Q: The target is the HTH LytTR-type domain-containing protein from Arcticibacterium luteifluviistationis.

Target sequence: MKILNQPKFLNQTEPSMISHLQASSNYTVLTMKNGKKLISAYHLKTFEILFSDEDFIRINRANLVNSSFIKRTVLSDHGIYIQLKNKEEILIPRRRKAMLQEKYPNLFTTSQTTL

Starting binder: DLIKELKSYVKKIEKLLKEFGKDPKKARLAAKMVYNEFEENELFPKDPKEEPKVDLDGFPKDEQKEIKKLIKKAWKAFKKFINKFKALEKVAKQ

Here is the predicted structure of the unmutated complex.
Amino acid sequence: MKILNQPKFLNQTEPSMISHLQASSNYTVLTMKNGKKLISAYHLKTFEILFSDEDFIRINRANLVNSSFIKRTVLSDHGIYIQLKNKEEILIPRRRKAMLQEKYPNLFTTSQTTL
Amino acid sequence: DLIKELKSYVKKIEKLLKEFGKDPKKARLAAKMVYNEFEENELFPKDPKEEPKVDLDGFPKDEQKEIKKLIKKAWKAFKKFINKFKALEKVAKQ
Repeated sequence: MKILNQPKFLNQTEPSMISHLQASSNYTVLTMKNGKKLISAYHLKTFEILFSDEDFIRINRANLVNSSFIKRTVLSDHGIYIQLKNKEEILIPRRRKAMLQEKYPNLFTTSQTTL
Repeated sequence: DLIKELKSYVKKIEKLLKEFGKDPKKARLAAKMVYNEFEENELFPKDPKEEPKVDLDGFPKDEQKEIKKLIKKAWKAFKKFINKFKALEKVAKQ
């Protein structure tokens, strides 16, 4: 197993404090559970690897989400999305549904998130 | 690229702030388009009281001072823009 260089802010930040991470061009925006924003030079993929043993779910190309911050999964005629506890909505792409359903089956039940 | 994006945000906002003084009706439409762009981007919080923090680790050392300056400049411009835009939207609802 290869140990990656860790962003310095993680010395003072536990992964459990993060609600979600969003990829941008050459940086990542982390949103903390208390609503504060942190800009990091590391790519989203780096965080996905670093947090592989944590309860984070890569919902789509741009979003890595702490499952503890997911309020519910919504199934609609227009698609499937997750709703975060801060009311933000993140689309589940059609191509990722099958894999996410297999790996995280509780994500797709009507009773998985707090209704 | 963060530096390019911050420079672009500042330029867009400063242009809009000038236009608010010249032609408020025309500026409102352009401002709404930019506001929607910012709402889709999580870089700046919707509450103007909280400046984003930056972990400079991993950015090129010769860019770190400029990134800190641009974050402050973009944040100042963003706060001015949001306050003016919300004021314009309030009047338009009347």

A: All structures and binding effects discussed here are computed predictions rather than measurements.

Q: Binder Leu2, in helix 1, rests against target Tyr27 and hydrogen-bonds through backbone to Asn26, while loop residue Glu50 grazes target Lys36. How would Leu2Phe + Glu50Gln change the interaction?

A: It is predicted to weaken it greatly. No reliable binding pose emerges, so contacts cannot show which mutation is responsible. The starting design remains the incumbent.

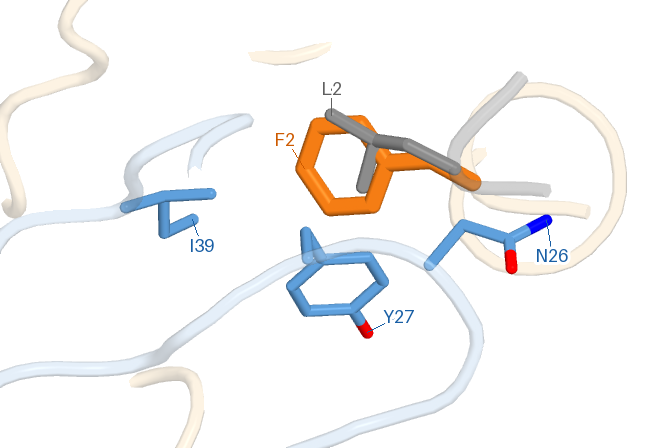
Leu2Phe beside target Asn26, Tyr27 and Ile39, with the old side chain gray, the new one orange and target residues blue. Here and below, any dashes link polar atoms that lie close in one sampled model; some don't hold up in repeat predictions, and the text doesn't count them.

Q: Binder Glu5, also in helix 1, hydrogen-bonds to target Ser25 and Tyr27 and leans on that ring, as Leu2 does. How would Leu2Ser + Glu5Gln change engagement?

A: Predicted engagement falls sharply, again without a dependable pose. Small, polar serine probably cannot replace leucine's hydrophobic packing, though losing Glu5's charge may contribute.

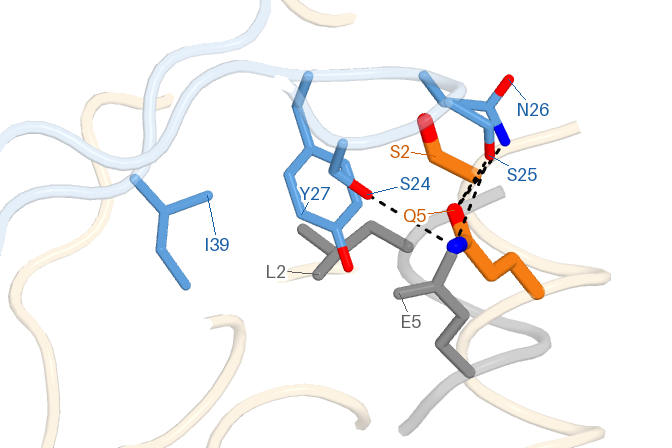
Leu2Ser and Glu5Gln near target Ser25, Asn26 and Tyr27.

Q: Binder Glu40, in helix 2, has no lasting target contact, and loop residue Pro45 lies against target Lys37. Should Leu2Ala + Glu40Asp + Pro45Ala go into affinity maturation?

A: No; the predictions suggest it undermines binding. Asp40 gains a backbone hydrogen bond to target Gln22, but Ala2 only skims Asn26 and Tyr27, and Ala45 hardly reaches Lys37. The lost packing plausibly outweighs the gains.

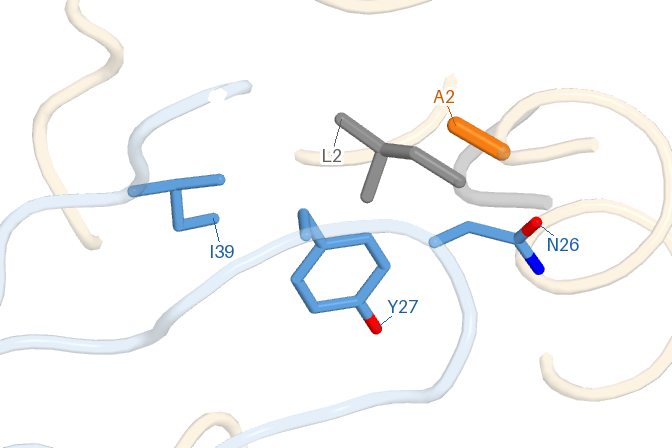
Leu2Ala with target Asn26, Tyr27 and Ile39.

Q: How would Leu2Phe + Pro45Val, at the binder's contacts with target Tyr27 and Lys37, change the interaction?

A: It is expected to weaken it greatly. Phe2 meets target Tyr27 and Ile39, but its backbone bond to Asn26 disappears, as does binder Asp1's to Ser25. Val45 only brushes Lys37. Both Phe2 designs fare badly, suggesting that the bulky ring displaces the start of the helix.

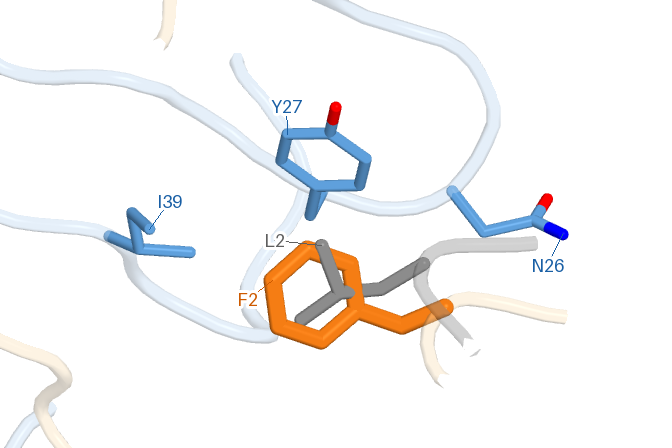
Leu2Phe among target Asn26, Tyr27 and Ile39.

Q: Binder loop residue Glu42 touches target Gln22, hydrogen-bonds to His20, and holds Lys37 by a salt bridge and a backbone bond, but sits near like-charged Glu88. Glu5 bonds to target Ser25 and Tyr27. How would Glu5Arg + Glu42Gln change engagement?

A: Predicted engagement is about the same, so the incumbent stays. Arg5 hydrogen-bonds to target Ser24 and Tyr27. Gln42 gives up His20 and the salt bridge but hydrogen-bonds to Glu88, so relief from repulsion may offset the losses.

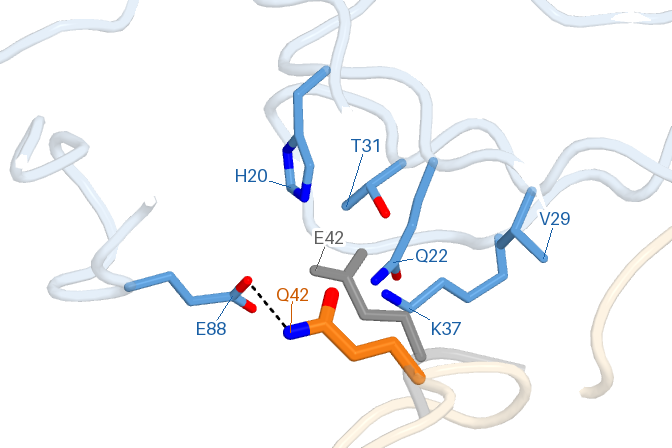
Glu42Gln with target His20, Gln22, Lys37 and Glu88.

Q: Binder loop residue Asp57 nestles against target Lys8 and Tyr42, hydrogen-bonding to the lysine's backbone and to the tyrosine. Glu50 grazes target Lys36. Should Glu50Ile + Asp57Glu go into maturation?

A: It is optional; modelled binding is essentially unaffected, and the incumbent stays. Glu57 reproduces aspartate's contacts, so either acid seems to fit. Ile50 settles against Lys36 without evident benefit.

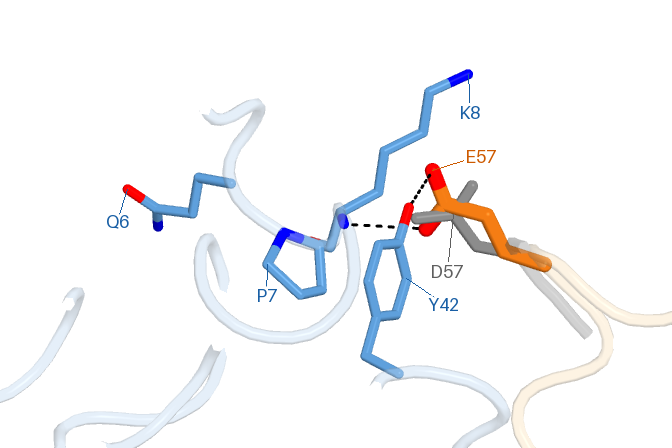
Asp57Glu beside target Lys8 and Tyr42.

Q: How would Leu2Ala + Glu50Ser, at the binder positions beside target Tyr27 and Lys36, change the interaction?

A: It is predicted to weaken it. Ala2 loses Tyr27, and binder Asp1 and Glu5 shift their hydrogen bonds away from target Ser25. Ser50 grazes Lys36 as before, making the shortened side chain at position 2 the likelier cause.

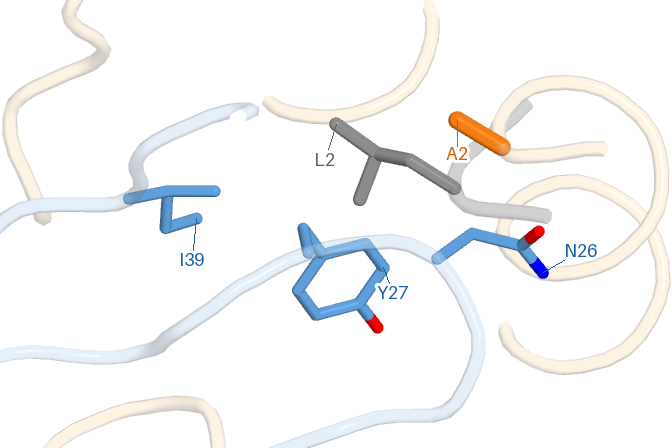
Leu2Ala near target Asn26, Tyr27 and Ile39.

Q: Binder loop residue Phe59 covers target Ser40 and Ala41, Pro45 touches Lys37, and Glu40 has no steady partner. How would Glu40Tyr + Pro45Gln + Phe59Ile change engagement?

A: Predicted engagement drops steeply, with no trustworthy pose. Branched isoleucine may not replace the ring's broad surface, but the three mutations cannot be separated.

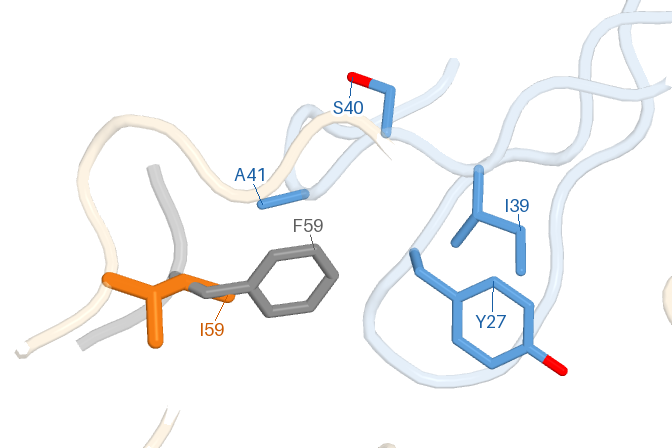
Phe59Ile overlaid on the incumbent's pose, with target Tyr27, Ile39, Ser40 and Ala41.

Q: Should Pro45Asp + Glu50Gln + Asp57Glu go into maturation? The original residues meet target Lys37, Lys36, and Lys8 with Tyr42, respectively.

A: It is optional; predicted binding hardly moves, and the incumbent stays. Asp45 only skims target Gly35 and Lys37, Gln50 leans on Lys36, and Glu57 preserves its contacts. Tolerance of these changes points further toward Leu2Phe as the earlier problem.

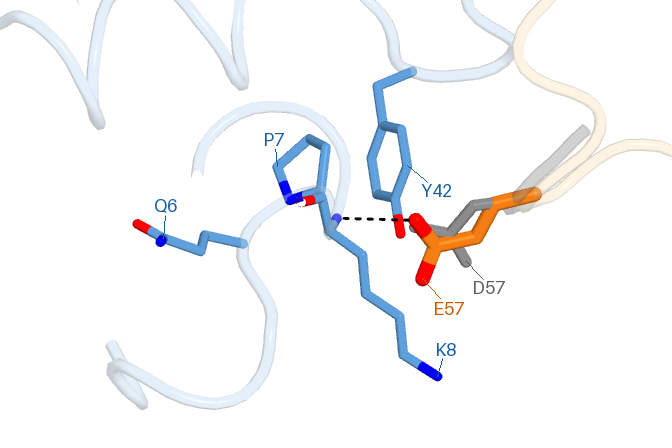
Asp57Glu with target Gln6, Pro7, Lys8 and Tyr42.

Q: Binder Asp55, in strand 1, touches target Phe9 and pairs backbones with Ile39. Pro45 meets target Lys37, and Phe59 covers Ser40 and Ala41. How would Pro45Gly + Asp55Glu + Phe59Lys change the interaction?

A: It is expected to weaken it greatly, and no convincing pose remains. Replacing the ring with a charged chain is a plausible cause, although glycine's flexibility or the longer acid could also matter.

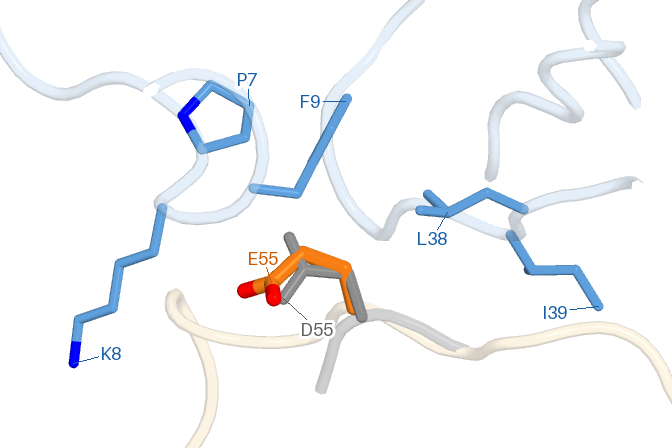
Asp55Glu near target Lys8, Phe9 and Ile39.

Q: How would Leu2Asn + Asp57Glu, at the binder's contacts with target Tyr27 and with Lys8 and Tyr42, change engagement?

A: Predicted engagement is far weaker, with no reliable pose. Glu57 is tolerated in two other designs, so suspicion falls on Asn2, which is close to leucine in size but probably too polar for this spot.

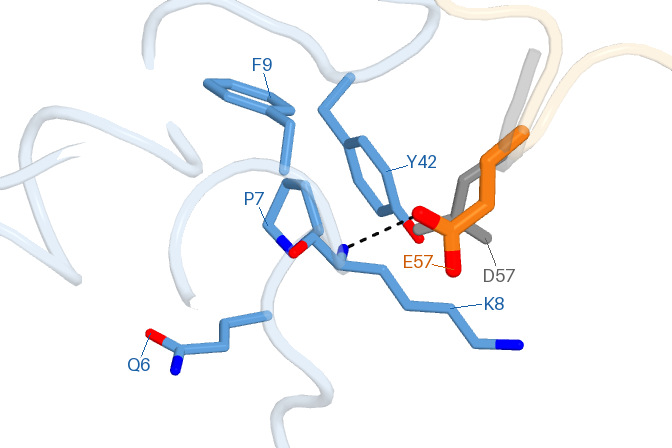
Asp57Glu alongside target Lys8, Phe9 and Tyr42.

Q: Binder Lys53, in strand 1, pairs its backbone with target Lys37 and Ile39. Ile71, in helix 3, just reaches Ile39, and loop residue Lys46 has no steady contact. Should Lys46Gln + Lys53Glu + Ile71Leu go into maturation?

A: Yes; it is predicted to boost binding and becomes the incumbent. Glu53 keeps the strand pairing and adds a salt bridge to target Lys36, while Leu71 packs against Ile39. Gln46 still has no partner. Binder Leu2 also reaches Ile39, Phe59 reaches Tyr27, and Asp55 bonds to Phe9's backbone, though Pro45 loses Lys37. An acid on this lysine-rich strand and fuller hydrophobic cover could both help; neither is isolated.

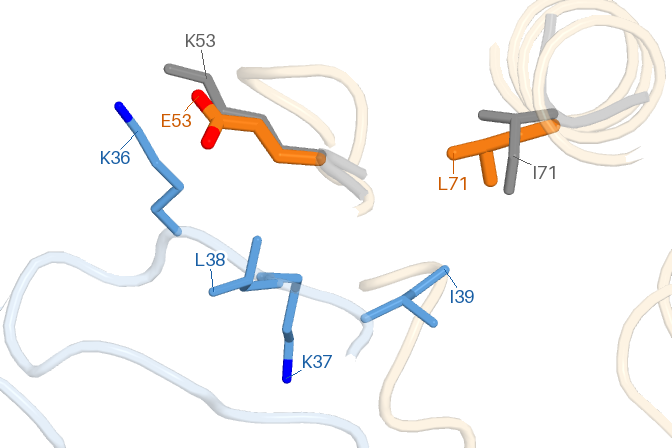
Lys53Glu and Ile71Leu along target Lys36, Lys37, Leu38 and Ile39.

Q: In this incumbent, Asp1 has a backbone bond to target Ser25, loop residue Leu43 contacts Val29 and Ile39, and Glu42 touches Val29 besides its earlier partners. How would Asp1Asn + Glu42Phe + Leu43Trp change the interaction?

A: It is predicted to weaken it. Asn1 keeps its bond and Trp43 adds one to target Tyr27, but Phe42 lies against Ser24 and Val29, losing His20, Gln22 and Lys37. Two large rings may pull the loop out of position.

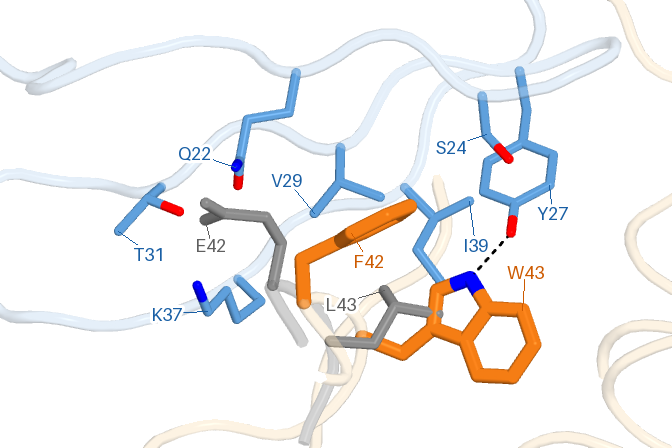
Glu42Phe and Leu43Trp with target Ser24, Tyr27, Val29, Lys37 and Ile39.

Q: Binder Val54, in strand 1, sits against target Ile39, and Phe59 now spans Tyr27, Ile39, Ser40 and Ala41. How would Val54Thr + Phe59Glu change engagement?

A: Predicted engagement collapses, leaving no dependable pose. Both mutations put polar groups against a largely hydrophobic patch, where shedding water is probably costly.

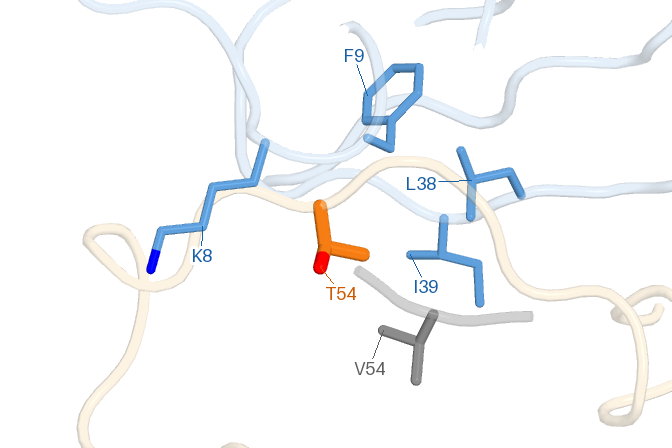
Val54Thr overlaid on the incumbent's pose, near target Phe9, Leu38 and Ile39.

Q: Binder Lys86, in helix 3, has no steady target contact, whereas Glu42 holds target Lys37 and Leu43 covers Val29 and Ile39. Should Glu42Asn + Leu43Lys + Lys86Glu go into maturation?

A: No; it looks detrimental to predicted binding. Asn42 only brushes target Gln22, Lys43 only brushes Tyr27, and Glu86 remains unengaged. Binder Glu53 loses its backbone pairing with Lys37, and Leu71 leaves Ile39. A charge at hydrophobic position 43 may loosen the whole region.

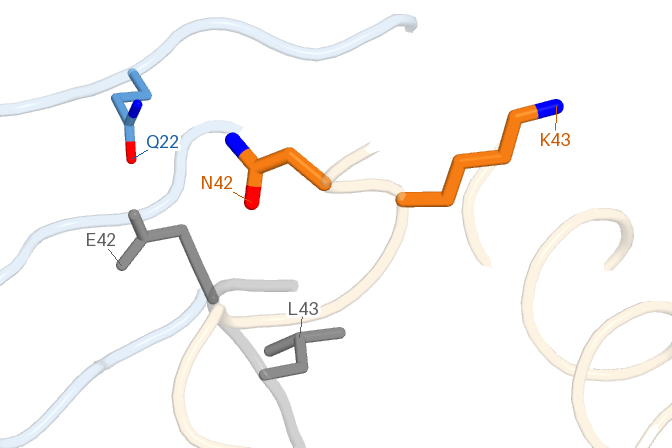
Glu42Asn and Leu43Lys near target Gln22, with the incumbent overlaid on the variant's pose.

Q: How would Glu42Pro + Leu43Ile, at those same contacts with target Lys37, Val29 and Ile39, change the interaction?

A: It is expected to strengthen it, and both mutations join the incumbent. Pro42 keeps target Gln22, Val29 and the backbone bond to Lys37, shedding the His20 bond, the salt bridge and the repulsion from Glu88. Ile43 contacts Tyr27 and Ile39, and Pro45 regains Lys37. The Gln42 design also removes that repulsion without a net gain, so loop stiffening or better packing may matter here.

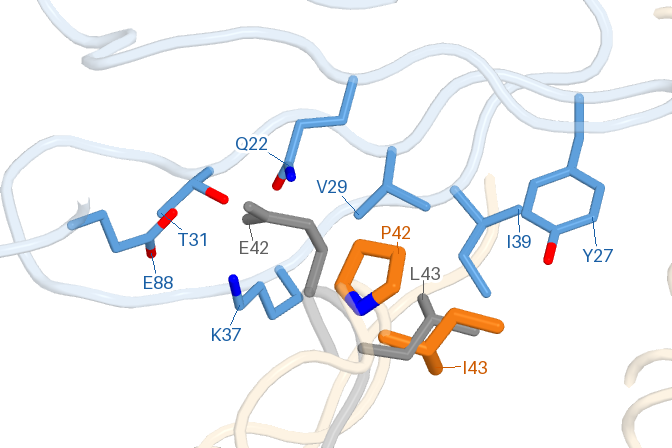
Glu42Pro and Leu43Ile with target Gln22, Tyr27, Val29, Lys37, Ile39 and Glu88.

Q: Binder Ile43 touches target Tyr27 and Ile39, while Asp57 still hydrogen-bonds to Lys8's backbone and Tyr42. How would Ile43Leu + Asp57Ala change engagement?

A: Predicted engagement weakens, so the incumbent stays. Leu43 keeps both partners and adds Val29, though binder Leu2 loses Ile39. Ala57 merely touches Lys8. Its lost hydrogen bonds are the likelier cause, but the reversion at 43 may contribute.

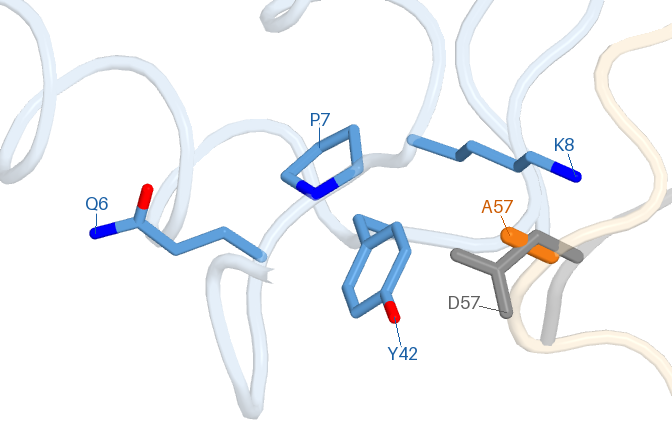
Asp57Ala beside target Lys8 and Tyr42.

Q: Which design is best overall?

A: The one carrying Glu42Pro + Leu43Ile + Lys46Gln + Lys53Glu + Ile71Leu. It is predicted to bind far better than the start, with a confidently modelled interface.

Final binder: DLIKELKSYVKKIEKLLKEFGKDPKKARLAAKMVYNEFEENPIFPQDPKEEPEVDLDGFPKDEQKEIKKLLKKAWKAFKKFINKFKALEKVAKQ

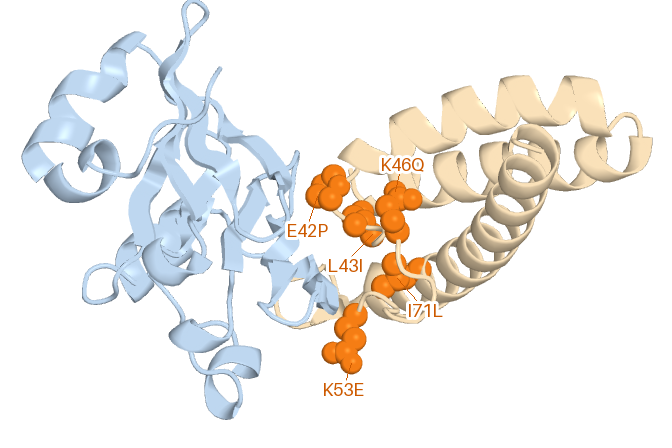
The final complex, with the target pale blue, the binder pale orange and side chains that differ from the start as orange spheres.

Q: What does this target want from a binder?

A: The predictions favor backbone pairing of binder positions 53 and 55 with the target strand at Lys37 and Ile39, surrounded by hydrophobic cover for target Tyr27 and Ile39. That cover comes from Leu2, Ile43, Val54, Phe59 and Leu71, with compact Pro42 against target Gln22 and Val29.

Around it, they favor an acid at binder position 53 facing target Lys36, either acid at 57 for Lys8's backbone and Tyr42, and a hydrogen-bonding side chain at 5 for Tyr27. Positions 45 and 50 appear more forgiving.

They disfavor shrinking, enlarging or adding polarity to Leu2, replacing Phe59, putting large rings at 42 and 43, making 43 or 54 polar, and stripping the acid from 57. These mutations all appear in combinations, so each individual preference remains an inference.